The binder covered a mixed surface on its target, a DUF6879 domain-containing protein from Actinomycetes. This surface comprised an exposed strand at the N-terminus, a largely hydrophobic patch formed by neighbouring strands and a helix, and a rim of acidic loops.

Target sequence: MLHVVGDEVFEPLFRAARRYAFHLEVQDTYGVADEVEALRRWEAGETYEPEEQPDSWKAWDDLVIETAGRGVAIERLRVVTVPHSTYTRWLLSETANNVETGEVVRWLPRHLTDPAEVPDDDYWLFDDETVAFTTFAETGEFMGLSITNDPGIVGLCVRARGTLWPKGIDHARYADSEYAHAT

Starting sequence of the 70-residue minibinder: MKVLAENLFELDIQVGDTVFEAEVRLVVENGEVKEMFIFFDESKGKFLLGLSELIRKALEELQEYLREQQ

Computed backbone of the complex, before any changes:
């Protein structure tokens, strides 16, 4: 059973986590509303000062700092196409911020793994117990979170993490890699 | 689509080559879908294929149905 809800349940999931929160990202672009202006400025070569950034970015940073401060591992794996999309190039330029707040970020070029091992769905996995899928419209607009504790679905997500996370390249090394600079 | 009861539906949703028979219950407030519960046989899906697509198609079909009901 999947329960589709708004994003207000997102923060409580992190506050309840005890061991880890793992995020799998499998798209080369997303329609995340609070990233639109940042991406637009970045493409235009404009500055984007911290005081101009959405309150949601500070809220996320605070949640990460608090969660990591409790000893919960916050893991992010970005499965990407090389050469990078415009969106992925922007993410690469911003990822130092995620690492500074306490996230462990890894990158996995699609050609370095069997496509059959990569789920079609983005998700957060908490403590081998709860999965939250992020649902996007065909336009890329966020539609909601789909939450489940179903042992079958959770088991699939746990196995995907076990397969893919070890293959990921740590952000510090990835940023200097041939993949990050490919054209 | 089959309407089983108020805010309770049976949908056949095609994702790739798989057809999911889903039972869907909605929580509707002021004509707006606030929550959705989807029951389906996940063993028909291979390794997380198409859950986001299944959810999206269910939401879109049922939101259109509700608009047509006023």

The binder's fourth strand paired with target Leu2 and Val4 through backbone hydrogen bonds. The following loop lay across target Pro119 and Leu156, and the binder's helix began against target Asp121. All structures and binding effects described here were inferred by computation, not observed in experiments. Each candidate was compared with the baseline, the best design up to that point.

## Candidate 1: F47V

Binder Phe47, in the loop, rested against target Glu117, Pro119, Leu156 and Ala160. Mutation to valine left predicted binding about the same. Val47 made no lasting contact with the target, which suggests that the ring had contributed little in this pose.

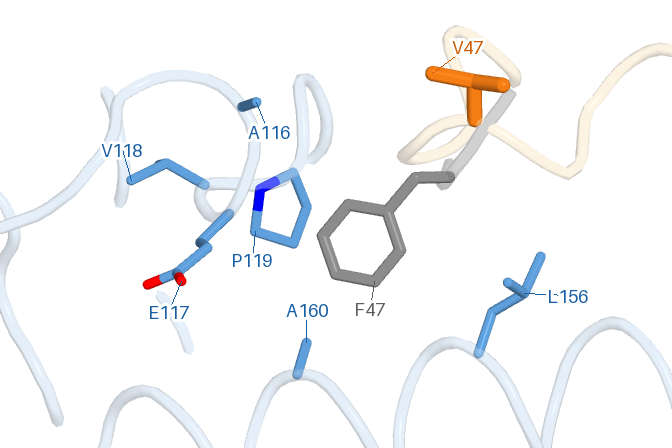
F47V, with the old side chain gray, the new one orange and target residues, including Glu117, Pro119 and Leu156, blue. Dashes in these pictures mark polar contacts in a single prediction; the text follows the consensus of the predictions, so the two can differ.

## Candidate 2: F37Y

On the pairing strand, binder Phe37 touched target Met1 and His3. Tyrosine was equivalent by the score. It kept both contacts and added a hydrogen bond to His3, which may merely have replaced bonds to water.

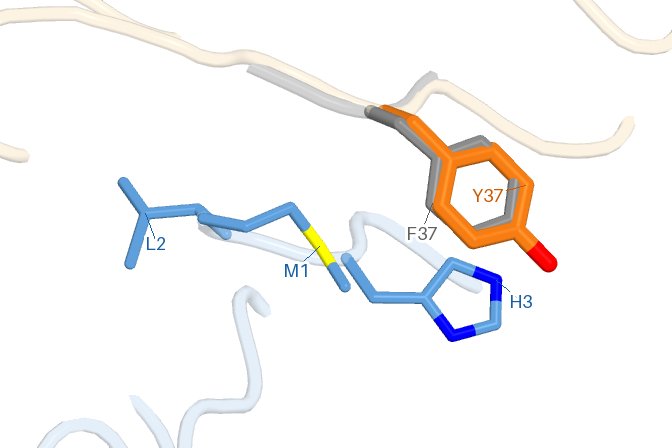
F37Y beside target Met1, Leu2 and His3.

## Candidate 3: G50H

Binder Gly50, just before the helix, only grazed target Asp120 and Asp121. With histidine there, the modelled interface neither improved nor deteriorated. His50 engaged the aspartates just as faintly, apparently offering nothing new, and binder Phe47 left target Ala160.

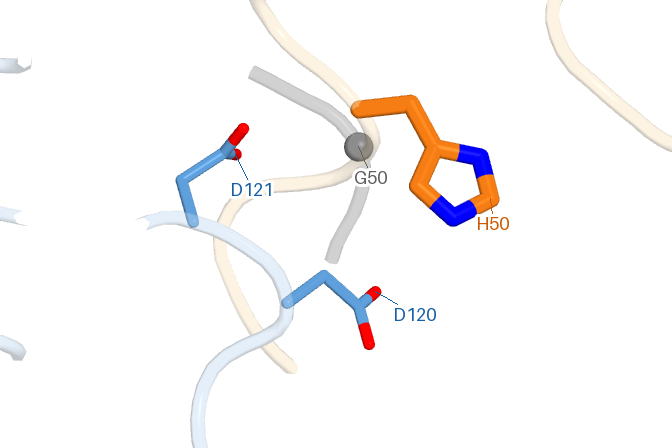
G50H near target Asp120 and Asp121.

## Candidate 4: L51Q

At the start of the helix, binder Leu51 touched target Phe133 and hydrogen-bonded through its backbone to target Asp121. Glutamine was predicted to bind about equally well. Both interactions survived, probably explaining the tolerance, and binder Ile38 gained contact with target Leu2.

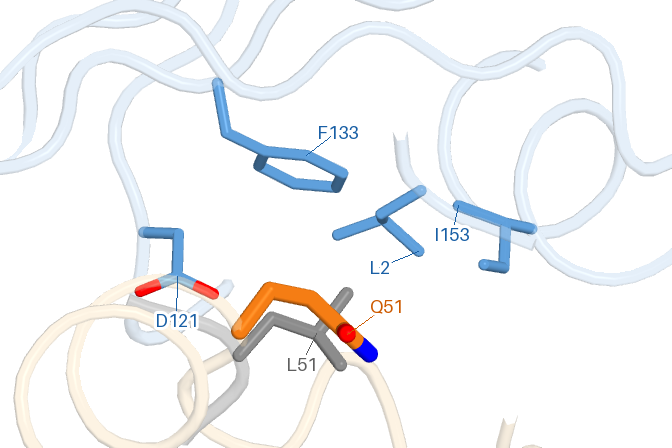
L51Q among target Leu2, Asp121, Phe133 and Ile153.

## Candidate 5: L48F

In the loop, binder Leu48 lay against target Pro119, Leu156 and Cys157. The phenylalanine candidate came out level by the score. Its ring reached Pro119 and Leu156 but not Cys157, while binder Phe47 lost target Pro119 and Ala160. Extra bulk seemed to rearrange the loop without benefit.

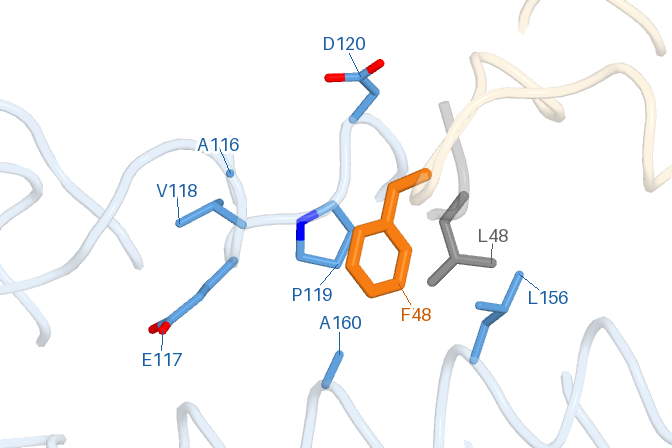
L48F with target residues including Pro119, Leu156 and Ala160.

## Candidate 6: L48M

The same leucine, with the same partners, became a more flexible methionine. Predicted binding hardly moved. Met48 retained only target Pro119, and binder Phe47 again lost target Pro119 and Ala160, suggesting that this packing carried little weight. The starting design remained the baseline.

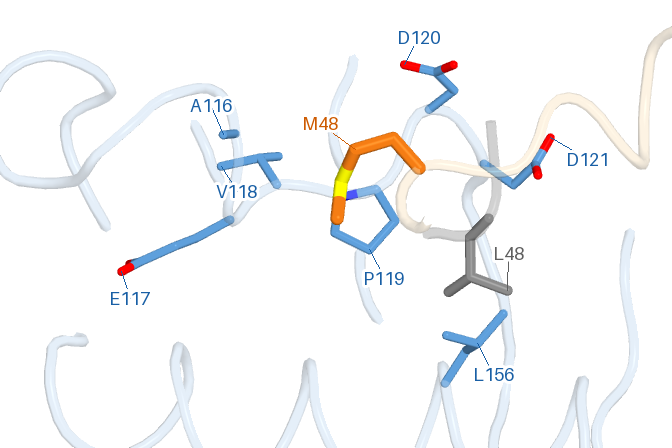
L48M with target residues including Pro119, Asp120 and Leu156.

## Candidate 7: L51V

Binder Leu51, the partner of target Asp121 and Phe133, was shortened to valine. This mutation was predicted to improve binding and entered the baseline.

Val51 preserved both interactions and also nestled against Asp121. Binder Ser52 gained a hydrogen bond to the backbone of target Thr134, and target Leu2 exchanged contact with binder Ile55 for binder Ile38. The smaller side chain may have let the helix sit closer. The Ile38 contact alone was an unlikely cause, since it had also appeared with glutamine.

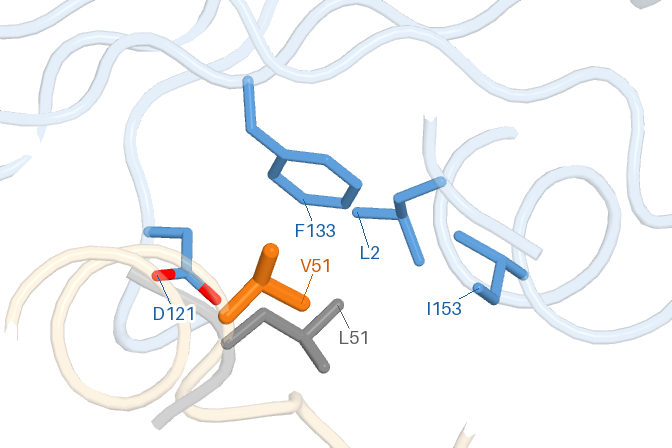
L51V among target Leu2, Asp121, Phe133 and Ile153.

## Candidate 8: F40P

Binder Phe40, just beyond the pairing strand, covered target Leu2. With proline in its place, the modelled interface deteriorated, so phenylalanine stayed.

Pro40 had no stable target partner. Binder Ile38, Glu42 and Phe47 lost their packing against target Leu2, Ile153 and Leu156, respectively, although Phe47 reached Leu2 and binder Ile55 met target Ser146. Proline both removed the ring and constrained the backbone, and either effect could have displaced the loop.

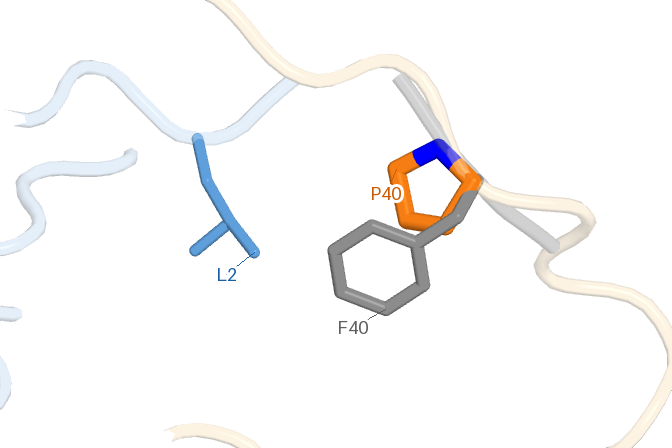
F40P beside target Leu2.

## Candidate 9: G45I

Binder Gly45, in the loop, had no persistent contact with the target. The isoleucine candidate was far superior by the score and became the baseline.

Ile45 settled against target Ile153. Binder Glu42 gained a hydrogen bond to the backbone of target Met1 and contact with target Asp150. Binder Phe47 met target Glu117, while binder Leu48 left target Pro119. Replacing flexible glycine with a branched hydrophobic residue plausibly both stiffened the loop and anchored it to the target's helix.

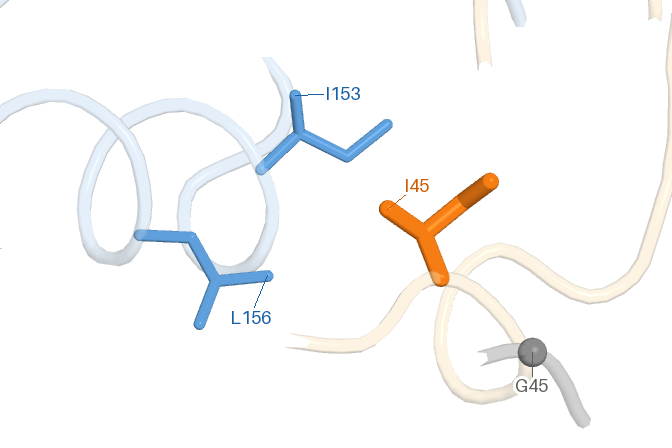
G45I near target Ile153 and Leu156, with the old binder superimposed on the new pose.

## Candidate 10: L48I

In this baseline, binder Leu48 shared a backbone-to-backbone hydrogen bond with target Asp120. Isoleucine was predicted to impair binding and was dropped. Ile48 touched target Ala116 and Asp120 but lacked that bond, and binder Leu49 lost target Tyr123. Branching next to the backbone may have disturbed the loop's geometry.

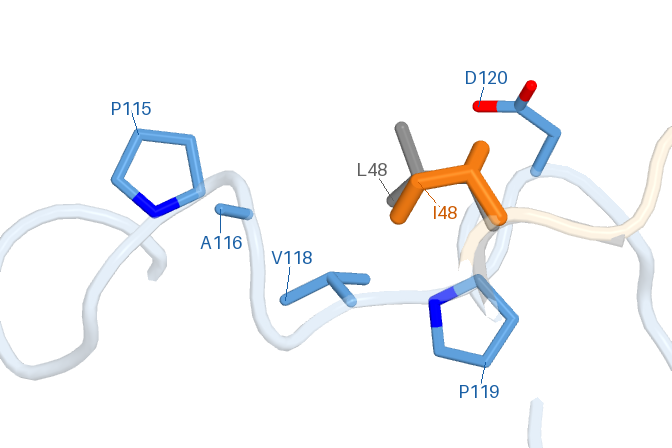
L48I with target residues including Ala116, Pro119 and Asp120.

## Candidate 11: K34L

Binder Lys34, on the pairing strand, only brushed target Val4 and Val5. Leucine made no appreciable difference by the score and was not kept. It remained equally peripheral, probably too distant for its hydrophobicity to matter.

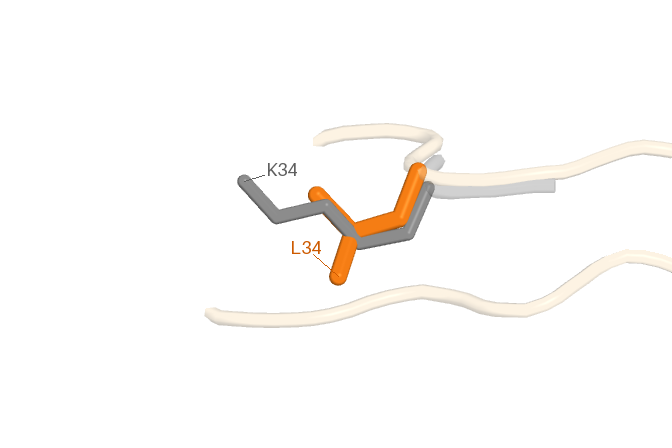
K34L, with no target residue near enough to be drawn.

## Candidate 12: G50Y

The backbone of binder Gly50 by now hydrogen-bonded to target Asp121. On mutation to tyrosine, the modelled interface deteriorated sharply, and glycine stayed.

Tyr50 scarcely reached Asp121, and the backbone bond between binder Leu48 and target Asp120 also vanished. Histidine had been tolerated here, but in a baseline lacking both bonds. The loop's newer conformation probably depended on glycine's small size or unusual backbone freedom, an example of how a position's tolerance can change with its surroundings.

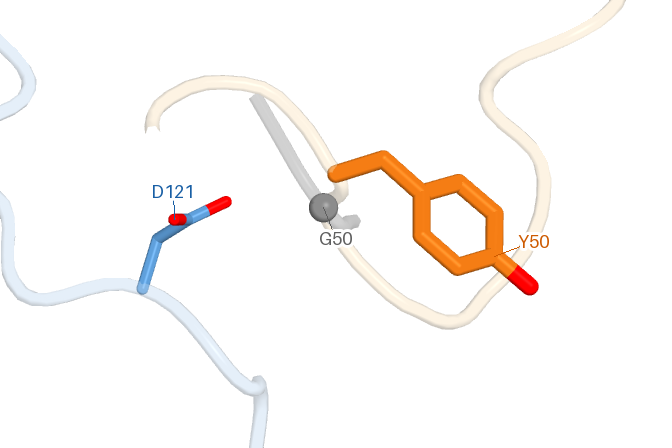
G50Y beside target Asp121.

## Candidate 13: I55S

In the baseline's helix, binder Ile55 contacted target Leu2, Val4 and Thr135. Serine was predicted to improve binding and was carried forward. Ser55 traded those contacts for a hydrogen bond to target Ser146, while binder Val51 gained contact with Leu2. A small polar residue apparently suited the target's hydroxyl group and left room for closer packing nearby.

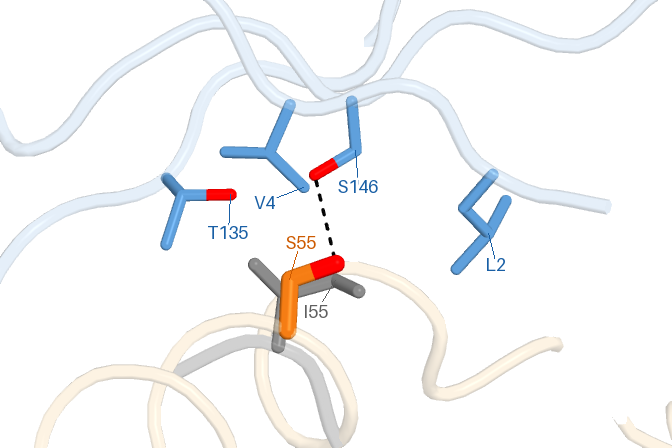
I55S among target Leu2, Val4, Thr135 and Ser146.

## Candidate 14: V51I

Binder Val51 touched target Leu2 and Phe133, with its backbone bonded to target Asp121. Isoleucine was comparable by the score, so valine remained. Ile51 reproduced these interactions, suggesting that the site accepted either residue branched at the beta carbon, and that size alone might not explain valine's predicted advantage over leucine.

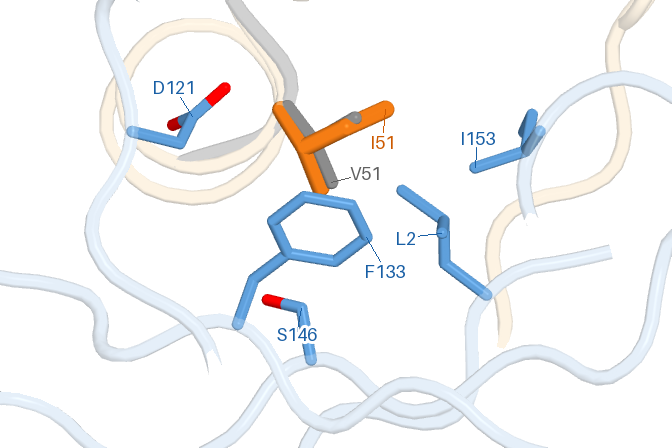
V51I with target residues including Leu2, Asp121 and Phe133.

## Candidate 15: L48P

Binder Leu48 touched target Ala116 and held its backbone bond to target Asp120. Proline left predicted binding essentially unchanged and was not adopted.

Pro48 kept the bond and lay against target Pro119 and Asp120. Binder Phe47 shifted from target Leu156 and Arg159 to Val118 and Pro119, and binder Leu49 lost target Tyr123. Because Tyr123 contact was also lost with L48I, the backbone bond was the likelier difference between those outcomes.

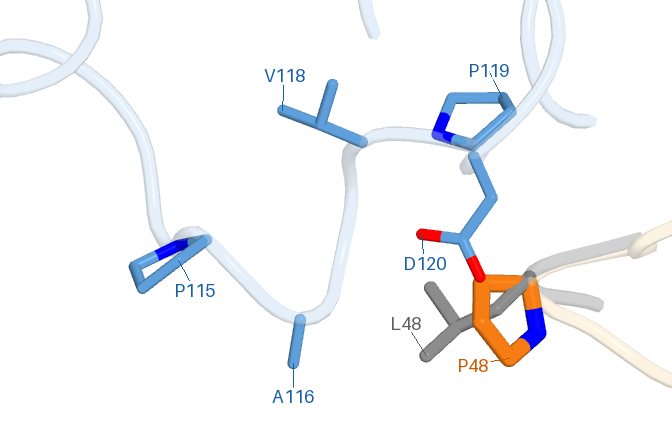
L48P with target residues including Ala116, Pro119 and Asp120.

## The final design

The best design was candidate 13, which combined G45I, L51V and I55S and was far superior to the start by the score. Its interface was predicted with confidence.

Final sequence: MKVLAENLFELDIQVGDTVFEAEVRLVVENGEVKEMFIFFDESKIKFLLGVSELSRKALEELQEYLREQQ

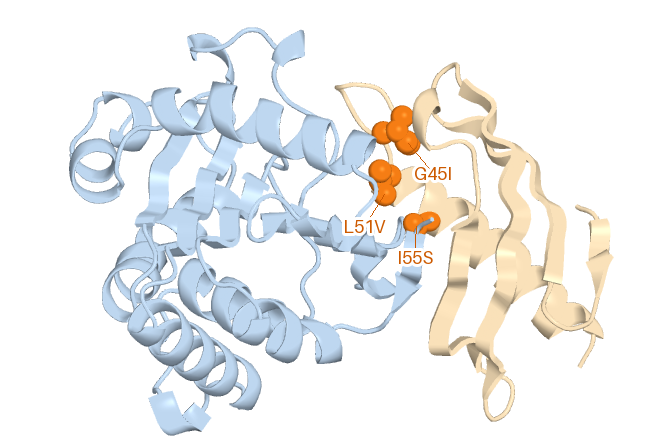
The final complex, with the target pale blue, the binder pale orange and side chains differing from the start as orange spheres.

The predictions favored a binder held by backbone hydrogen bonds: Met36 and Ile38 paired with the target's N-terminal strand, Leu48 with target Asp120, and Gly50 through Ser52 with target Asp121. Around these bonds, they favored hydrophobic side chains, namely binder Phe40 on target Leu2, Ile45 on target Ile153, and valine or isoleucine at position 51 on target Phe133. Binder position 55 fared better with a small polar serine facing target Ser146. Binder Leu49 in the hydrophobic patch, Arg56 in a salt bridge with target Glu138, and Leu59 on target Met143 also lined the modelled interface, though none was varied.

Substitutions at binder positions 34, 37 and 47 made little predicted difference. The computations argued against proline at position 40, flexible glycine at 45 and, once the loop was bonded to the target's aspartates, isoleucine at 48 or a bulky residue such as tyrosine at 50.